# Nanobody substitutions against an EthD family reductase

The starting design is a 122-residue nanobody directed at an EthD family reductase from Actinomycetes.

Target sequence: MYTIVILTRPMAGMGREDFLEHYRTTHYDLATKIPGLLYYQQAEVAHGAEGWGVGDEAFPTHVGLSTYTFASREDAEAGFASAEGVAVDADTGTFMDWPSVLFAPATVIQSFGSPV

Starting nanobody: QVQLVESGGGLVQAGASLRLSCAASGSISDGFILPMGWYRQAPGKQRELVAAIAYDSGNTNYADSVKGRFTISRDRAKNMVYLQMNSLKPEDTAVYYCNFRRYSSSGRYSSWGQGTQVTVSS

Here is the predicted structure of the unmutated complex.
């Protein structure tokens, strides 16, 4: 299993609420259509007392956490080469701050339960 | 970063063939490489995907308007991407761009070439 974890924040001039609205509607609808995608999850990064501190120098300001899982790296590449994958990537340019994206490819070690 | 140079455009008659080339220079092996592709933009229209190729697997995708006529390929050893365009039509007239995109540990990046003009006369 090949997993991509992506942390994102709003592009300049976009507020957190507008970012999350686009993320959970338009971006979600596009992302779930990627061929070969086995698992996709969106999460809002918690800030404040229950999460990353506001104004804390040690914590980044990222808002969205996306997980994409494919059977292999090759399947991930093929999915992102599809028309659906190209549309998802193009959509990122409309609401995400590209330079601050944090990207982590990973192999799943273990899983337990259903994440809902 | 990655620099891209397109070549192979020109003025041709309908039914002719052209082969576009895209030379990539710089480091292209870092991070997760999104598919390389050819895009085109006709006057007064938005830039559209023509063909994409996955860098490692070689899997391809084509716009419906070019399926069966255009073929994308790559030479990873030479950092080259090609677009073979057969049975050209006047509606294929556009500036053609090569695109390289990637995620790295600290950002998402896109590089475009300067474009090469393809003009198909009837």
């Amino acid at each position: 299993m090949y997993t991509i974890v992506i942390l994102t924040r709003p592009m300049a001039g976009m507020g957190r609420e507008d970012f999350l609205e686009h993320y959970r509607t338009t971006h979600y609808d596009l992302a779930t259509k990627i061929p070969g995608l086995l698992y996709y999850q969106q999460a809002e990064v918690a800030h404040g007392a229950e999460g990353w501190g506001v104004g804390d120098e040690a914590f980044p300001t990222h808002v969205g956490l996306s997980t994409y899982t494919f059977a292999s790296r090759e399947d991930a590449e093929a999915g992102f080469a599809s028309a659906e994958g190209v549309a998802v990537d193009a959509d990122t340019g409309t609401f995400m701050d590209w330079p601050s994206v944090l990207f982590a490819p990973a192999t799943v070690i273990q899983s337990f339960g259903s994440p809902v | 970063q990655v620099q891209l140079v397109e070549s192979g455009g020109g003025l041709v008659q309908a039914g002719a063939s052209l082969r576009l080339s895209c030379a990539a220079s710089g480091s292209i092996s870092d991070g997760f490489i999104l598919p390389m592709g050819w895009y085109r933009q006709a006057p007064g229209k938005q830039r559209e995907l023509v063909a994409a190729i996955a860098y490692d697997s070689g899997n391809t995708n084509y716009a419906d308007s070019v399926k069966g006529r255009f073929t994308i390929s790559r030479d990873r050893a030479k950092n080259m991407v090609y677009l073979q365009m057969n049975s050209l039509k006047p509606e294929d007239t556009a500036v053609y761009y090569c695109n390289f995109r990637r995620y790295s540990s600290s950002g998402r990046y896109s590089s475009w070439g300067q474009g090469t003009q393809v003009t198909v006369s009837s």

All complexes here are computer models, so every binding outcome is a prediction, not a measurement. Numbering is sequential along each chain, with no antibody scheme.

The nanobody's CDR1 and CDR2 lie along the target helix spanning Arg73 to Ala81, with CDR1 also reaching nearby strands. CDR3 meets target Asp89 and the stretch from Trp98 to Phe103. Each candidate is built on the best design so far, called the reference. Substitutions always refer to the binder.

## Tyr103→Ser/Ser104→Phe

Tyr103 packs against target Ile6, Val101 and Phe103, and Ser104 grazes that same phenylalanine. Compared with the reference, the pair is predicted to reduce affinity. No reliable pose emerges, but moving the ring one position along may leave a hydrophobic patch uncovered.

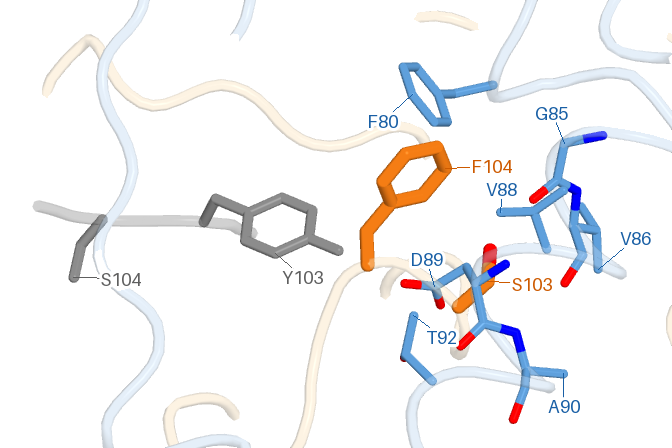
Tyr103→Ser/Ser104→Phe overlaid on the reference pose near target Phe80 and Asp89, with old side chains gray, new ones orange and target residues blue. Throughout, dashed lines are the polar contacts of just the one model drawn; only those that persist from model to model count as bonds in the text.

## Ile33→Leu/Gly107→Asn

Ile33 brushes target Arg73 and Glu77, while Gly107 forms a backbone hydrogen bond with target Val101. In a word, the forecast is worse. The binder's placement is uncertain; a side chain at 107 may hinder the close backbone approach that glycine allows.

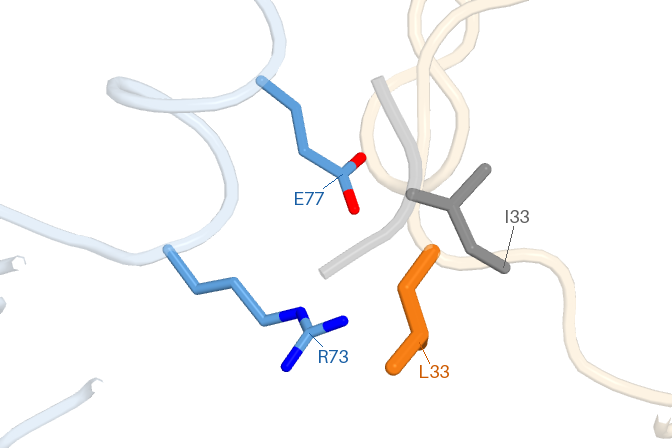
Ile33→Leu overlaid on the reference pose, beside target Arg73 and Glu77.

## Tyr103→Arg/Gly107→Thr

This candidate replaces both the tyrosine on the hydrophobic patch and the glycine paired with target Val101. Modeling suggests poorer binding. There is no dependable pose, though either a charge among nonpolar groups or a branched residue in the loop could be responsible.

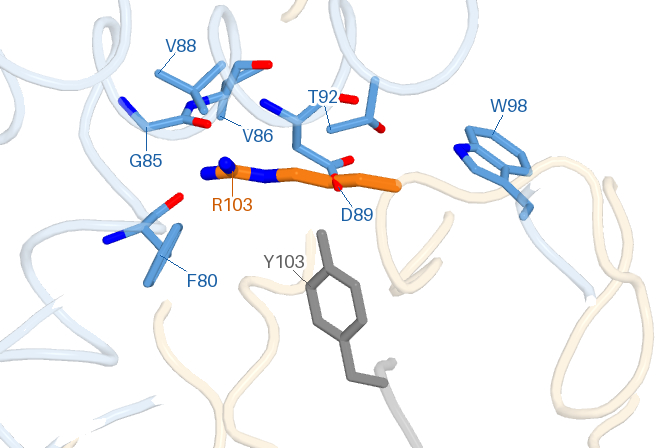
Tyr103→Arg overlaid on the reference pose, near target Phe80, Asp89 and Trp98.

## Pro35→Arg/Tyr103→Trp

Pro35 rests on target Phe80 and Ala81, and Tyr103 on target Ile6, Val101 and Phe103. The pair appears detrimental to predicted binding. The model settles on no clear arrangement, perhaps because one of these larger side chains does not fit.

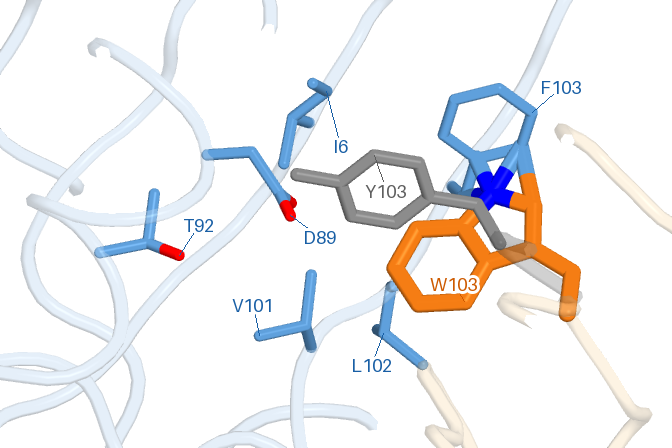
Tyr103→Trp with target Ile6, Val101 and Phe103.

## Tyr55→Val/Ser106→Leu

Tyr55 lightly touches target Glu77, as Ser106 does target Pro99 and Val101. Swapping in the pair is expected to leave an about equally good binder. The pose shifts: Val55 makes a backbone hydrogen bond to target Glu77, Leu106 only skims target Pro99, and Gly107 loses its backbone bond. Gain and loss may cancel, and the reference stands.

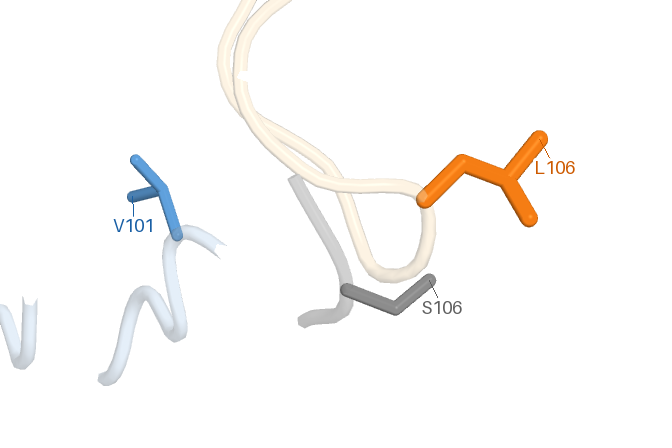
Ser106→Leu beside target Val101.

## Tyr103→Arg/Ser105→Gln

Tyr103 covers its hydrophobic patch, and Ser105 sits at the edge of contact with target Val101, Leu102 and Phe103. In the model, this variant seems to bind less strongly than the reference, and its pose is unresolved. Tyrosine loss is a recurring suspect, although never tested alone.

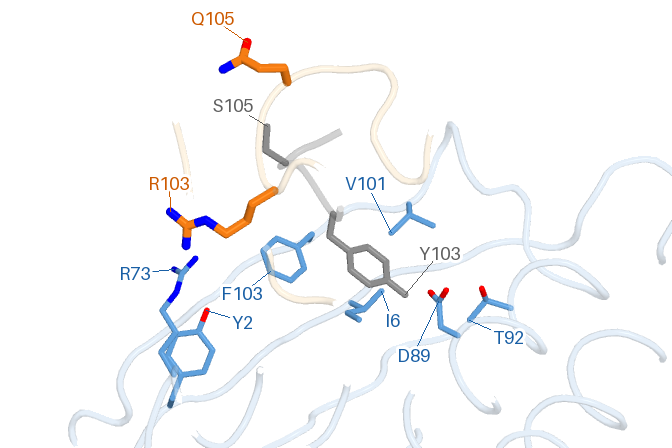
Tyr103→Arg/Ser105→Gln overlaid on the reference pose, near target Ile6, Val101 and Phe103.

## Asp56→Leu/Ser110→Gly

Asp56 forms a salt bridge with target Arg73 and a backbone hydrogen bond to the like-charged target Glu77. Ser110 leans on target Trp98. The pair is predicted to lower affinity. No trustworthy pose results, but leucine cannot make a salt bridge, and glycine may loosen CDR3.

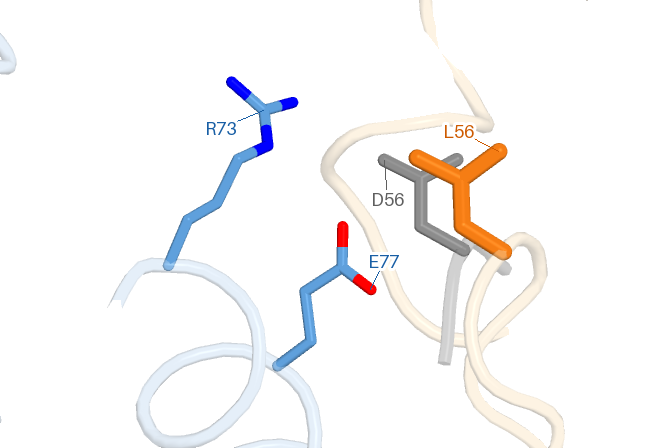
Asp56→Leu overlaid on the reference pose, with target Arg73 and Glu77.

## Ile33→Thr

Ile33 has only glancing contact with target Arg73 and Glu77. The one-word prediction is neutral. Thr33 finds no steady partner, and the pose moves. Binder Asn99, Arg101 and Trp112 gain packing on target Trp98, while the Gly107 backbone bond, the Arg108 salt bridge and some Tyr103 packing disappear. The trade looks even, and the starting design remains the reference.

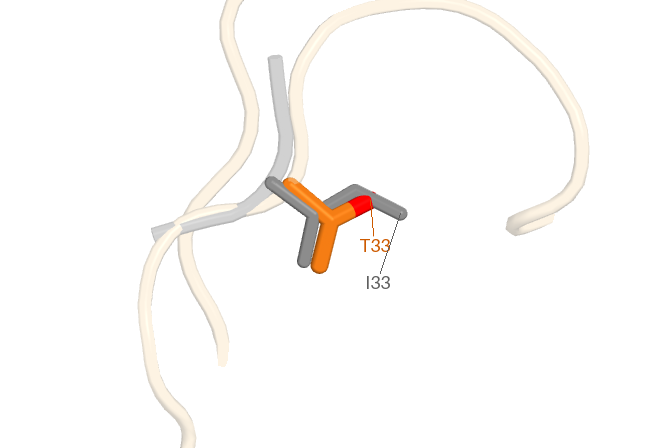
Ile33→Thr with the old binder laid onto the new pose, and no target residue close enough to draw.

## Pro35→Ile

Pro35 packs on Phe80 and Ala81 of the target helix. Modeling the substitution suggests far better binding. Ile35 keeps those partners, but the pose shifts. Binder Phe32 leaves target Glu77 and Phe80, reaches target Pro105 and gains a backbone hydrogen bond to target Arg73. Binder Ile33 settles on target Ala76, and Tyr103 leaves target Val101.

Removing proline's backbone constraint probably lets CDR1 reseat, while isoleucine preserves the nonpolar contact. This candidate becomes the reference.

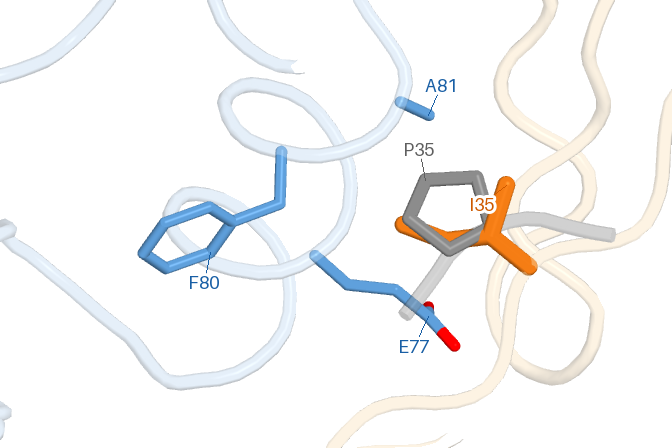
Pro35→Ile against target Glu77, Phe80 and Ala81.

## Asn59→Arg/Ser104→Arg

Asn59 lies against target Ala78, and Ser104 just reaches target Phe103. The pair appears beneficial to computed binding. Arg59 keeps the packing and adds a salt bridge to target Asp75, a sensible match for this acidic helix. Arg104 still makes little contact, but binder Ser105 and Gly107 gain backbone bonds with target Phe103 and Val101.

These gains seem to outweigh the loss of backbone bonds from CDR2 to target Glu77. Neither arginine can take sole credit, and both are carried forward.

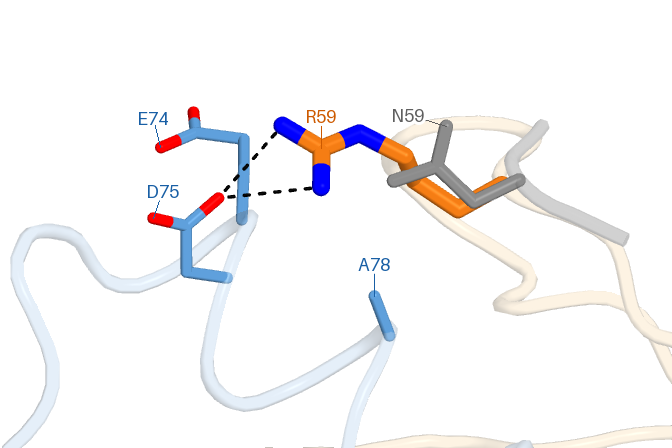
Asn59→Arg near target Glu74, Asp75 and Ala78.

## Asp56→Lys/Arg108→Asn

Asp56 pairs with target Arg73, while Arg108 pairs with target Asp89 and packs on target Trp98. Swapping in these residues is expected to leave a much weaker binder. Lys56 puts positive charge beside the target arginine, and Asn108 keeps only the tryptophan contact. Lost charge complementarity at both sites is the likely cause.

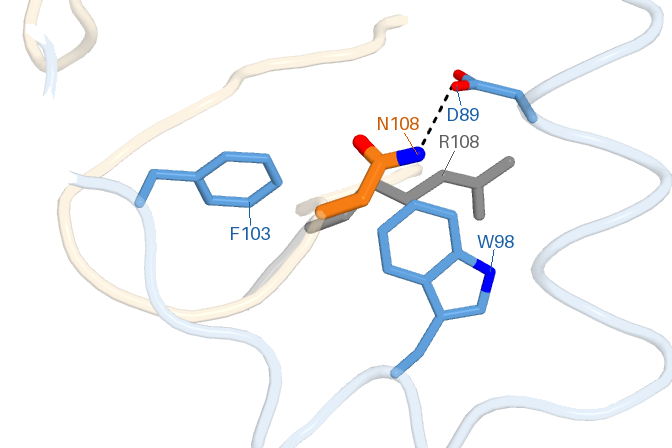
Arg108→Asn with target Asp89, Trp98 and Phe103.

## Ile35→Leu/Arg104→Asp

Ile35 sits on target Phe80 and Ala81, and Arg104 skims target Phe103. This variant seems, by prediction, to bind less strongly than the reference. The new residues keep the same partners, yet the backbone bonds of binder Ser105 and Gly107 vanish. Position 104 may influence the loop's shape, though the leucine could also matter.

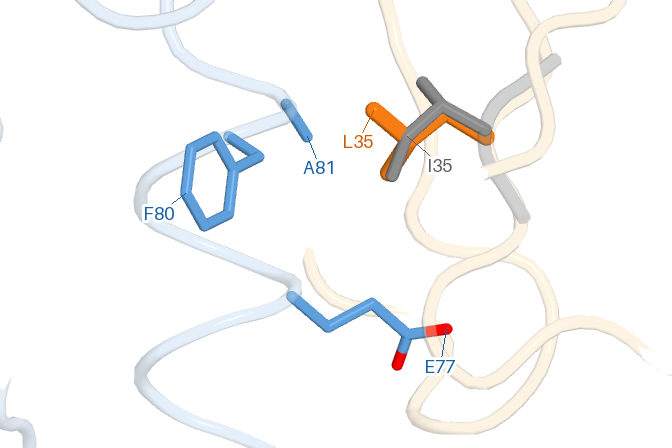
Ile35→Leu against target Glu77, Phe80 and Ala81.

## Asp56→His/Ser57→Thr

Asp56 holds the salt bridge to target Arg73, and Ser57 packs on target Glu74 and hydrogen-bonds to target Glu77. The pair is predicted to reduce affinity. His56 hydrogen-bonds to the arginine, both new residues make backbone bonds to target Glu77, and CDR1 gains bonds too. These may not repay the lost ion pair, but the threonine could equally be at fault.

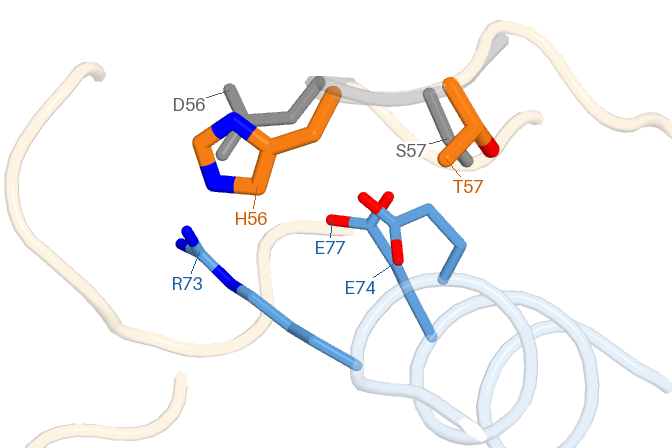
Asp56→His/Ser57→Thr with target Arg73, Glu74 and Glu77.

## Asp56→Pro/Tyr103→Glu

Asp56 pairs with target Arg73. In the current reference, Tyr103 packs on target Phe80 and Phe103 and hydrogen-bonds to target Asp89. The prediction, in short, is much worse. No convincing pose is found. Proline removes a charge and constrains CDR2, while glutamate would likely bring negative charge near the target aspartate.

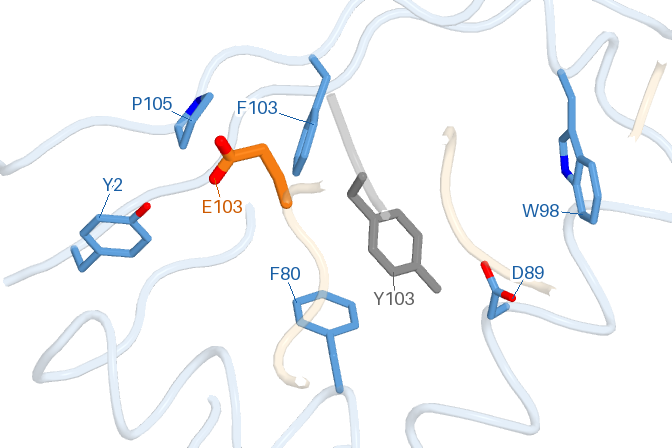
Tyr103→Glu among target Phe80, Asp89, Trp98 and Phe103.

## Ser57→Thr

Ser57 touches target Glu74 and hydrogen-bonds to target Glu77. Modeling this substitution alone suggests poorer binding. Thr57 keeps both interactions and, along with binder Asp56, adds backbone bonding to target Glu77, so the contacts do not explain the decline. It does mean that histidine need not account for the Asp56→His/Ser57→Thr result.

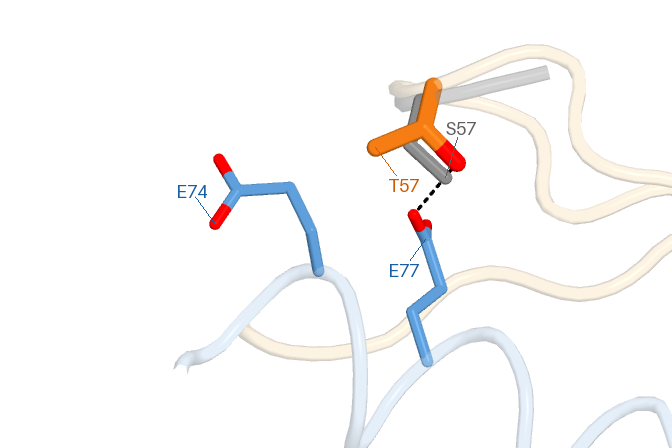
Ser57→Thr beside target Glu74 and Glu77.

## Phe32→Val/Gly107→Glu

Phe32 packs on target Ile4, Phe103 and Pro105, and Gly107 pairs with the backbone of target Val101. The change appears severely detrimental to predicted binding. Val32 no longer reaches target Ile4, Glu107 has no stable contact, and binder Ile33 slips off target Ala76. Thinner hydrophobic packing and the broken backbone pairing may both contribute.

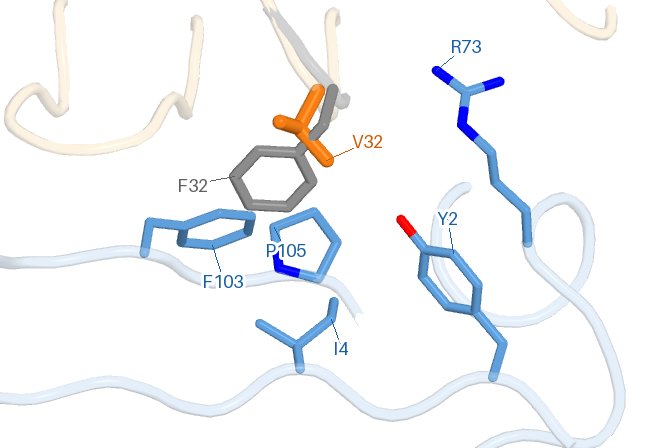
Phe32→Val near target Ile4, Arg73, Phe103 and Pro105.

## Leu34→Ile/Ser106→Leu

Leu34 now has no steady target contact, and Ser106 only grazes target Pro99, Val101 and Leu102. Swapping in the pair is expected to give a stronger binder. Ile34 also stays clear of the target, but Leu106 packs on target Ser100 and Leu102, and CDR2 gains contacts with target Arg73 and Glu77.

The leucine's added nonpolar surface plausibly helps. Its earlier pairing with Val55 was neutral in a different pose, so context may matter, and Ile34 may act indirectly. Both substitutions enter the reference.

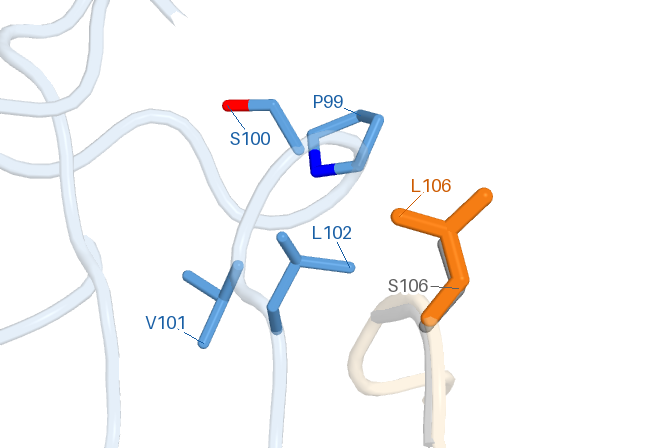
Ser106→Leu along target Pro99, Ser100, Val101 and Leu102.

## Ala52→Thr/Arg104→Lys

Ala52 packs on target Ala81, and Arg104 brushes target Phe103. The modeled variant seems to bind about as strongly as the reference. Thr52 adds a hydrogen bond to the backbone of target Ala81, and Lys104 preserves the charge and light contact. Desolvating the new hydroxyl may offset its bond. The reference is retained.

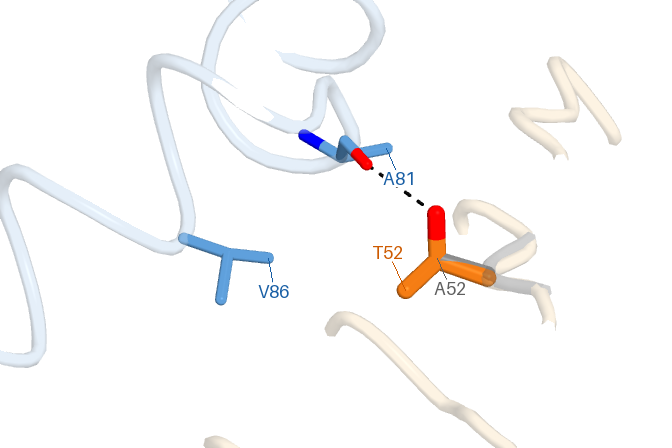
Ala52→Thr with target Ala81 and Val86.

## The resulting design

The best design carries Leu34→Ile/Pro35→Ile/Asn59→Arg/Ser104→Arg/Ser106→Leu. It is predicted to bind far better than the starting nanobody, with a confidently modeled interface.

Final sequence: QVQLVESGGGLVQAGASLRLSCAASGSISDGFIIIMGWYRQAPGKQRELVAAIAYDSGRTNYADSVKGRFTISRDRAKNMVYLQMNSLKPEDTAVYYCNFRRYRSLGRYSSWGQGTQVTVSS

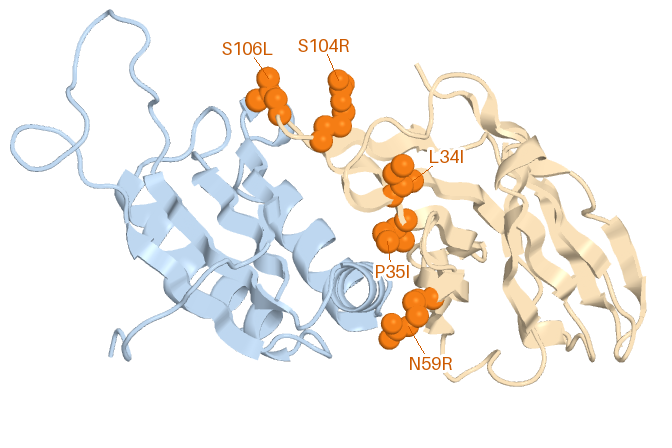
The final complex, with the target pale blue, the binder pale orange and side chains that differ from the start as orange spheres.

## What the predictions favor

The models favor hydrophobic coverage of the target's helix and strands. Binder Ile35 on target Phe80 and Ala81 is the clearest single gain. Binder Phe32 supplies an aromatic ring for target Ile4, Phe103 and Pro105, while binder Tyr103 combines aromatic packing with a hydrogen bond to target Asp89.

Around this core, the predictions favor matched charges: binder Asp56 for target Arg73, binder Arg59 for target Asp75, and binder Arg101 and Arg108 for target Asp89. In CDR3, they favor backbone pairing through Ser105 and Gly107, with a basic residue at 104 and leucine at 106.

Replacing binder Phe32, Asp56, Tyr103, Gly107 or Arg108 is best avoided, although that evidence comes entirely from paired substitutions. Serine is preferred to threonine at 57, a reminder that extra hydrogen bonds do not guarantee better predicted binding.